# A nanobody against a Xanthomonas XVIPCD domain: design review

The target was an XVIPCD domain-containing protein from Xanthomonas campestris pv. translucens, possibly just one domain of it.

Target sequence: MHQQCVAGTQALDRQLGRSPDAASACMAASLTDLAARSGLERVDRVLLSEGGRNAQAGERVFVVQGDPKDPDHRWAQMPTDEAVHTPVAQSFERLAEFDQQQALAQTQQAAMQQEVQQQAQRQGAV

Starting nanobody (VHH): DVQLVESGGGLVQPGGSLRLSCAASGDLLDFNAIGWYRQAPGKQRELVATITNFGFPNYADSVKGRFTISRDNAKNTVYLQMNSLRPEDTAVYYCNALLRRAGSPRVDYWGQGTLVTVSS

A model of the two together, with the target as the first chain:
Amino acid sequence: MHQQCVAGTQALDRQLGRSPDAASACMAASLTDLAARSGLERVDRVLLSEGGRNAQAGERVFVVQGDPKDPDHRWAQMPTDEAVHTPVAQSFERLAEFDQQQALAQTQQAAMQQEVQQQAQRQGAV
Amino acid sequence: DVQLVESGGGLVQPGGSLRLSCAASGDLLDFNAIGWYRQAPGKQRELVATITNFGFPNYADSVKGRFTISRDNAKNTVYLQMNSLRPEDTAVYYCNALLRRAGSPRVDYWGQGTLVTVSS
Repeated sequence: MHQQCVAGTQALDRQLGRSPDAASACMAASLTDLAARSGLERVDRVLLSEGGRNAQAGERVFVVQGDPKDPDHRWAQMPTDEAVHTPVAQSFERLAEFDQQQALAQTQQAAMQQEVQQQAQRQGAV
Repeated sequence: DVQLVESGGGLVQPGGSLRLSCAASGDLLDFNAIGWYRQAPGKQRELVATITNFGFPNYADSVKGRFTISRDNAKNTVYLQMNSLRPEDTAVYYCNALLRRAGSPRVDYWGQGTLVTVSS
């Protein structure tokens, strides 16, 4: 996830004529955290928003799974200002906390499924 | 809830033109795609054209080169310019907005429809 967000941010920097800097590192880390919490499996593109009724051009940054030309793409977004100003360490701390919560939830779900199967086996053996 | 309001339908002769409008209550950039479907009597609803939240249009083969989808993000409105209209384009045209964010199921929002009749 993080390597894909780094690559997407680097591509965005090249498109904008920017050299990678501290803002680029903050964005890549912020977008990694966003993509994970949003349930994306991969990040294929990093794009800035067009202008709209509720936002100016470039005000939001998107992580995209799939082809942006395909209506079925998956995506998540966050404010660009937040993405470039959240410290890298803070983004990774949030990501580590999220990963721990996901691991705990999976363990609890597996334990609950095993308990249901054991109860079904005992009732069926009667 | 999202509301979509179509306008611009009517009666037109073959070879004529119409422009349909779809005004959305939500921000167009918050949808994966917004566009147009049509349904003729006794037929299934079919895709006509869409435009993604990143500005990429898609067209059904039957309308390529005749129809153009566009959007005005400031007015929160999507347009379908229909040129060289044929009798087989006669249908109710529905605006559709597709939402499929990460971690969420697909949701489609539909307008009420606007009737387009192409008849000599």

Residues are numbered sequentially along each chain, not by an antibody scheme. All structures and changes in binding were predictions, not measurements.

The starting nanobody gathered its three binding loops around the target's Pro68 to His73 loop and the following strand, which carries Arg74 and Trp75. CDR1 lay beside target Pro71, His73 and Trp75, and its Asp27 and Asp30 formed salt bridges with target Arg60. CDR2 covered the loop and adjoining strands, while CDR3 ran past Trp75 to target Ser38. The framework also touched the target's Glu50 to Arg53 loop.

## CDR1 and CDR2 around the target's Pro71 loop

The first trial, N32R, was expected to reduce affinity greatly. In CDR1, Asn32 had hydrogen-bonded to target Trp75 and to the backbone of Pro71 and His73. With arginine, the nanobody could not be placed reliably. A long, charged side chain probably did not fit where a short amide had met several partners.

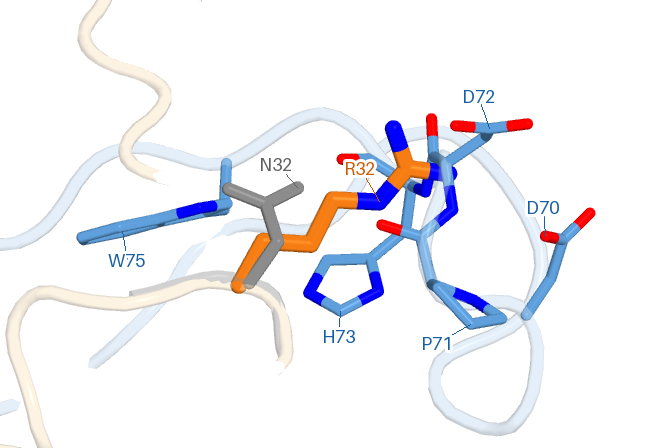
N32R is laid onto the earlier pose near target Pro71, His73 and Trp75, with the old side chain gray, the new one orange and target residues blue. Here and below, any dashes link polar atoms that lie close in one sampled model; the description keeps to bonds found in a majority of the models.

Predicted affinity was lower with A33M. Both side chains at this CDR1 position rested against target Pro71, but with methionine, binder Thr52 lost its contact with that proline and binder Asn58 its hydrogen bond to the target's Lys69 backbone. The added bulk may have nudged CDR2 away.

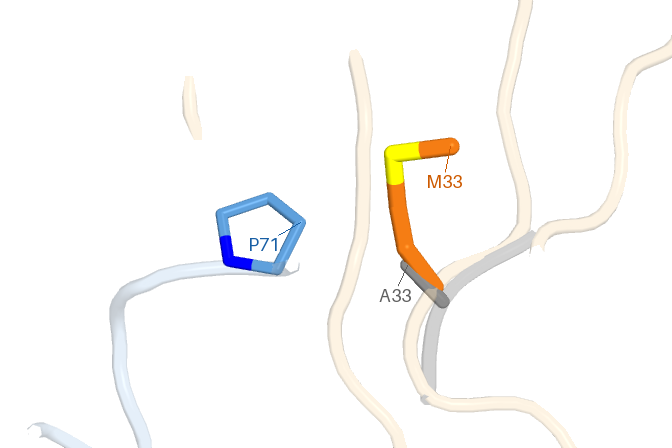
A33M is shown beside target Pro71.

F54I was expected to hurt badly. Phe54 in CDR2 had nestled among target Leu47, Phe62, Val64, Pro68 and His73, and the variant had no dependable binding pose. A smaller, branched side chain likely could not cover this mostly hydrophobic patch as the ring had.

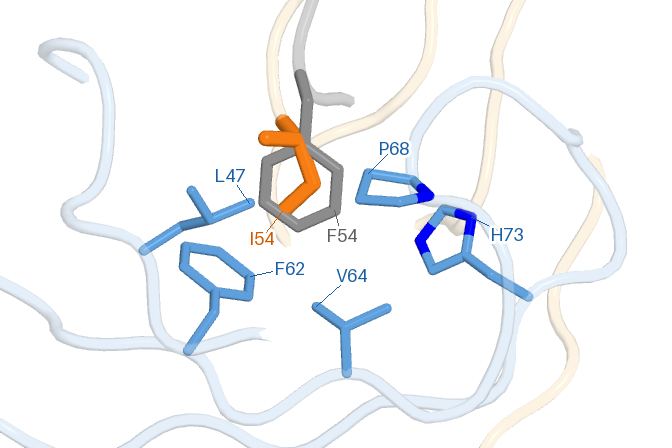
F54I is shown with target Leu47, Phe62, Val64, Pro68 and His73.

The next trial paired N53K with A102E, and predicted affinity was lower. In CDR2, Lys53 traded a hydrogen bond to target His73 for packing against Phe62, His73 and Trp75. In CDR3, Glu102 still touched target Ser38 and gained a salt bridge with Arg74, but lost alanine's contact with Leu40 and its backbone hydrogen bond with Trp75. Either mutation could have been responsible.

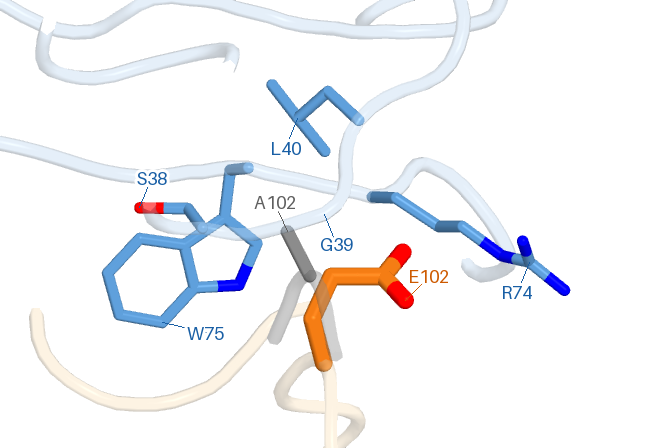
A102E is shown with target Ser38, Leu40, Arg74 and Trp75.

D27N left predicted affinity about the same. The CDR1 salt bridge to target Arg60 disappeared, and Asn27 found no lasting partner, suggesting that this charge pair contributed little. The starting nanobody remained the best design so far.

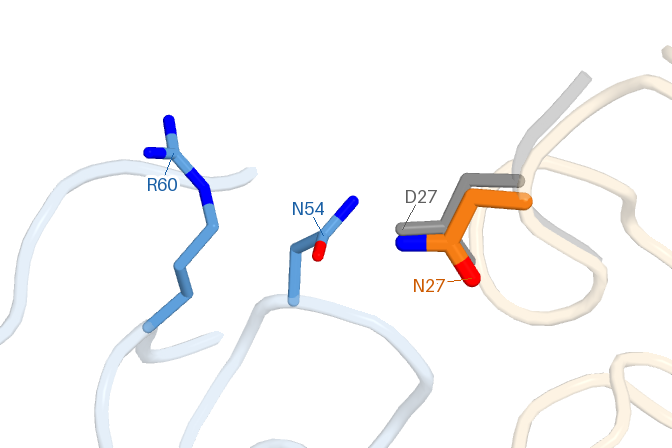
D27N is shown near target Asn54 and Arg60.

## CDR3 along target Pro71 to Trp75

R100M was expected to enhance affinity. Binder Arg100 had held its positive charge close to target Arg74, whereas methionine packed against Asp72 and Arg74. Binder Arg101 and Ser104 also gained backbone hydrogen bonds to Arg74. Replacing repulsion with a flexible, nonpolar side chain plausibly let CDR3 settle, and this variant became the best design so far.

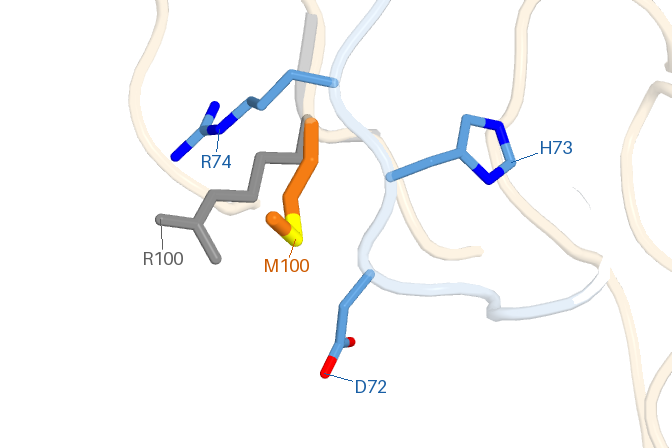
R100M is shown with target Asp72, His73 and Arg74.

Combining D30S with the reversion M100R gave lower predicted affinity. In this comparison, CDR1 position 30 only grazed target Trp75 with either side chain. Arg100 made a salt bridge to target Asp72 but again sat near Arg74, and the backbone bonds from binder Arg101 and Ser104 vanished. The preceding trial pointed to the reversion as a cause, leaving the effect of D30S unknown.

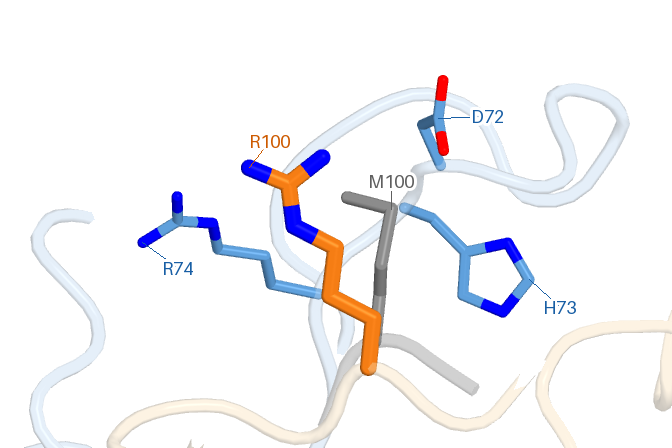
M100R is shown with target Asp72, His73 and Arg74.

L98E was expected to reduce affinity. Glutamate kept the contact that binder Leu98 had made with target Pro71, but brought a negative charge near target Asp72, where repulsion was the likely cost.

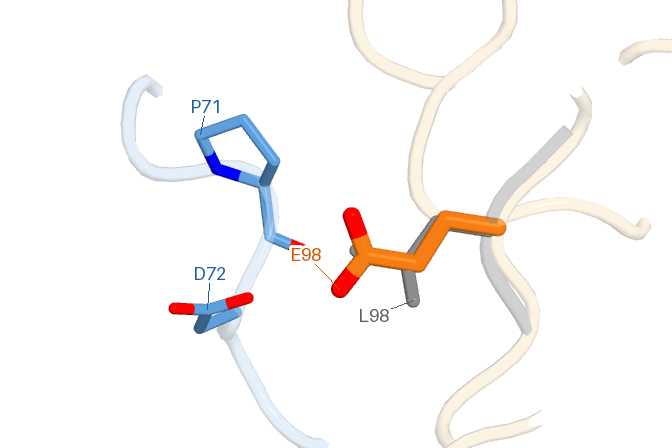
L98E is shown beside target Pro71 and Asp72.

With M100T, predicted affinity fell. Threonine hydrogen-bonded to the target's His73 backbone but gave up methionine's packing against Asp72 and Arg74. Being uncharged therefore seemed to be only part of methionine's advantage, with its reach mattering too.

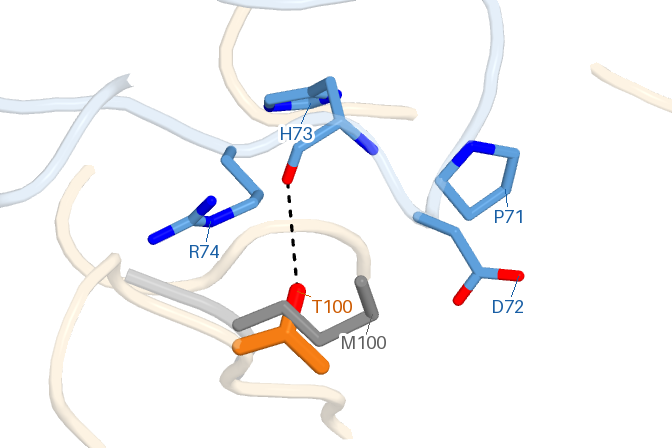
M100T is shown with target Pro71 through Arg74.

R101P was expected to help. Proline, like arginine, lay against target Trp75 and made a backbone hydrogen bond to Arg74, so the contacts did not explain the gain. It may have stiffened CDR3 in a suitable shape or usefully removed another positive charge. Pro101 joined Met100 in the best design so far.

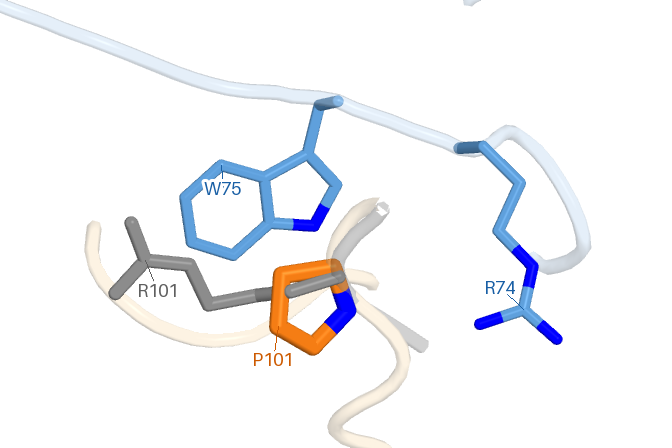
R101P is shown beside target Arg74 and Trp75.

## The three CDRs around target His73 and Trp75

N53L lowered predicted affinity. In CDR2, leucine packed against target Phe62 and Trp75, and binder Asn32 gained contact with His73, but the hydrogen bond from position 53 to His73 was gone. Hydrophobic contact apparently did not repay that loss.

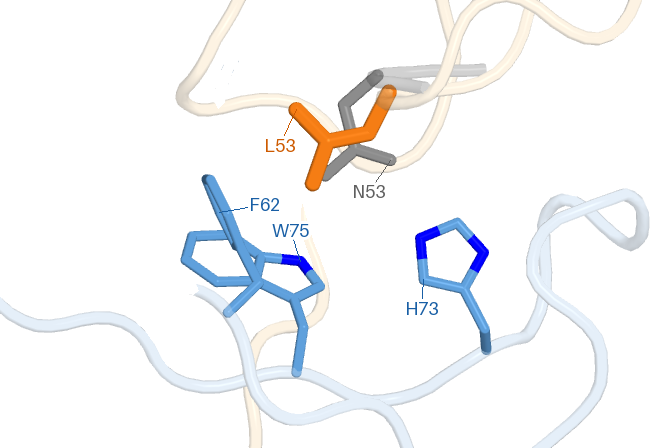
N53L is shown with target Phe62, His73 and Trp75.

Together, L99P and R106N in CDR3 were expected to reduce affinity sharply. Leu99 had only brushed target Trp75, while Arg106 had formed a salt bridge with target Asp72. No convincing pose emerged for the variant. Proline may have distorted the loop, or the lost charge pair may have mattered, and the trial could not separate the two.

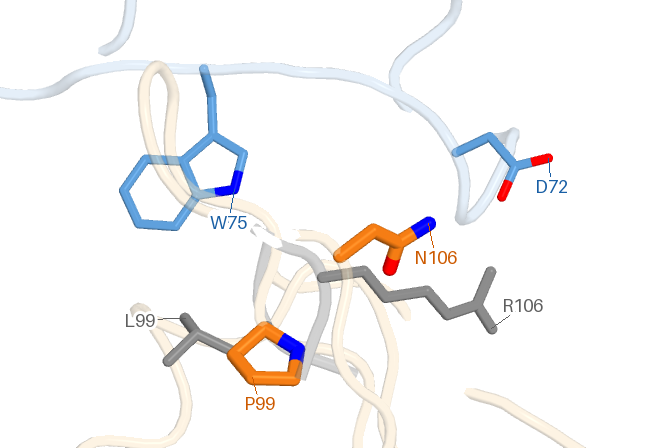
L99P and R106N are shown with target Asp72 and Trp75.

L98N was expected to hurt. Asparagine scarcely reached target Pro71, where leucine had packed, and binder Asp30 lost a hydrogen bond to target Gln77. Alongside L98E, this suggested that position 98 preferred a nonpolar side chain facing the proline ring.

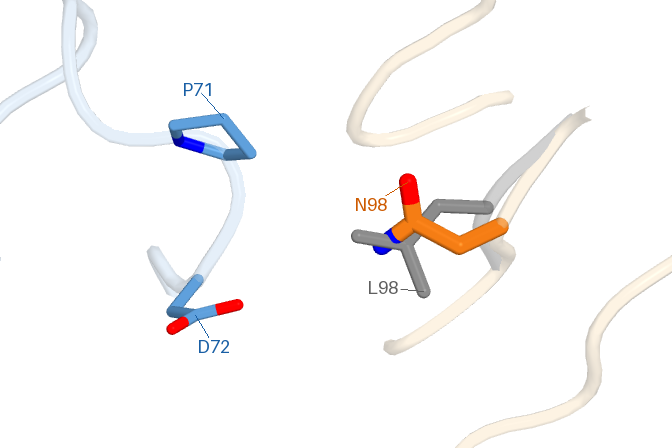
L98N is shown beside target Pro71 and Asp72.

For N32T, predicted affinity was lower. Threonine kept a hydrogen bond to target Trp75 and packed against it and His73, but lacked asparagine's bonds to the Pro71 and His73 backbone. Binder Thr52 shifted its packing from Pro71 to His73, and binder Asp30 lost its bond to target Gln77. As with N32R, the replacement seemed unable to reproduce the amide's fit to the loop backbone.

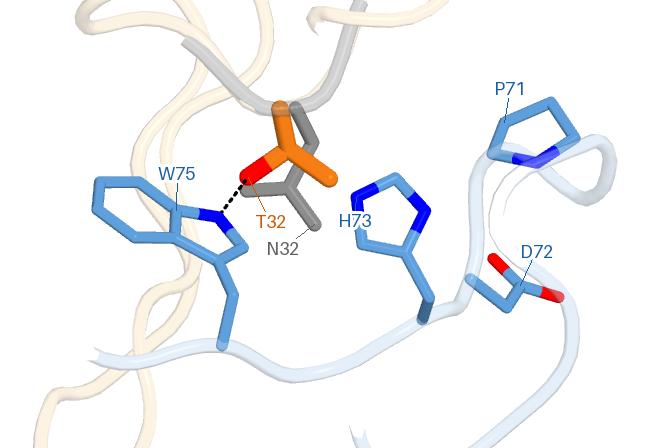
N32T is shown with target Pro71, Asp72, His73 and Trp75.

The pairing of L29Q with N53Q was expected to enhance affinity. In CDR1, Gln29 kept leucine's packing against target Glu50 and added a hydrogen bond to its backbone. In CDR2, Gln53 retained the bond to target His73, added one to Trp75 and packed against both rings. Meanwhile, binder Asp30 lost its bond to target Gln77, and framework Asn73 lost those to the backbone of target Gly51 and Arg53. Glutamine's combination of reach and hydrogen bonding may have outweighed these losses, though neither mutation was tested alone. Both were carried into the best design so far.

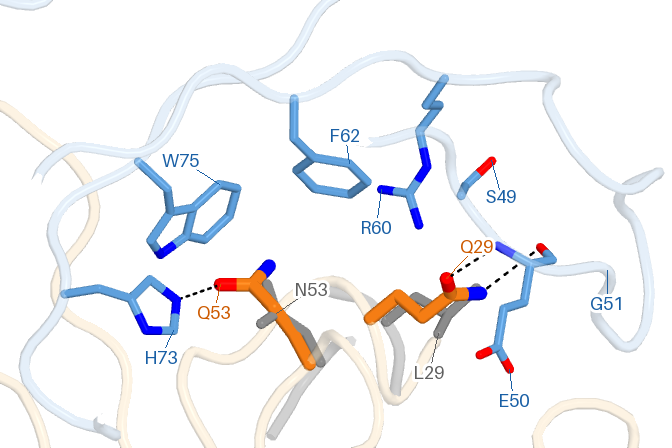
L29Q and N53Q are shown with target residues including Glu50, Phe62, His73 and Trp75.

## The CDR2 edge beside target Lys69

N58M made no clear difference to predicted affinity and was not kept. Binder Asn58's hydrogen bond to the target's Lys69 backbone gave way to methionine packing against Pro71, apparently an even exchange.

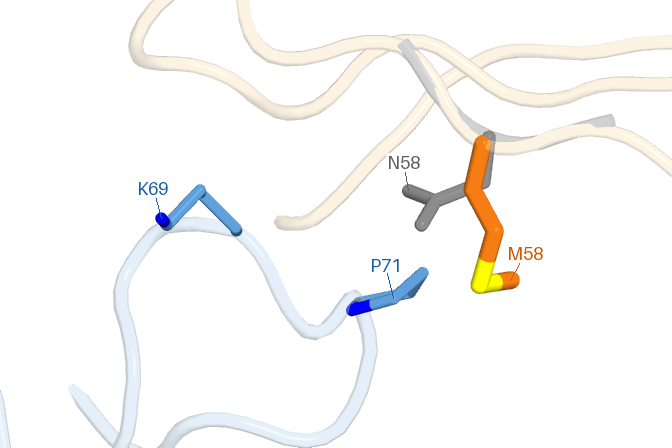
N58M is shown with target Lys69 and Pro71.

## The interface as a whole

The best design overall carried L29Q, N53Q, R100M and R101P. Its predicted affinity was much higher than that of the starting nanobody, and its interface was modelled with confidence.

Final sequence: DVQLVESGGGLVQPGGSLRLSCAASGDLQDFNAIGWYRQAPGKQRELVATITQFGFPNYADSVKGRFTISRDNAKNTVYLQMNSLRPEDTAVYYCNALLMPAGSPRVDYWGQGTLVTVSS

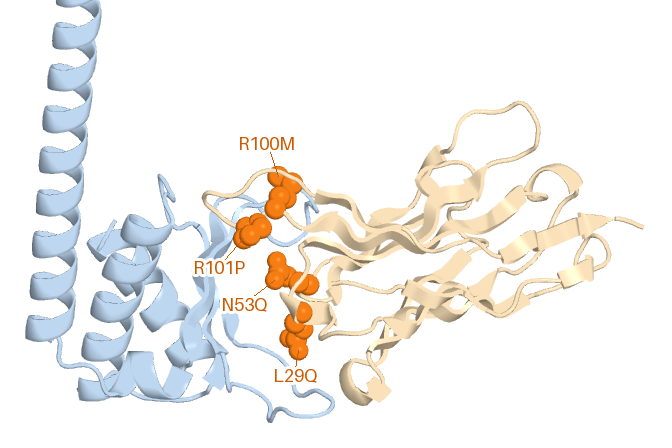
The final complex is shown with the target pale blue, the binder pale orange and the side chains that differ from the start as orange spheres.

The predictions favored a binder that held the target's Pro68 to Trp75 stretch through both packing and hydrogen bonds. They supported keeping aromatic Phe54 on the hydrophobic patch, the short amide of Asn32 against the loop backbone, and small Ala33 and nonpolar Leu98 beside target Pro71. In CDR3, they preferred a long, uncharged methionine at 100 and proline at 101 along target Arg74 and Trp75. Glutamines at binder positions 29 and 53 were favored as a pair, while positions 27 and 58 each tolerated the one substitution tried.

The predictions argued against like charges near target Arg74 or Asp72, extra bulk at binder positions 32 and 33, and trading hydrogen bonds for packing at 32 or 53. D30S, A102E, L99P and R106N appeared only in unfavorable pairs, so their individual effects remained open.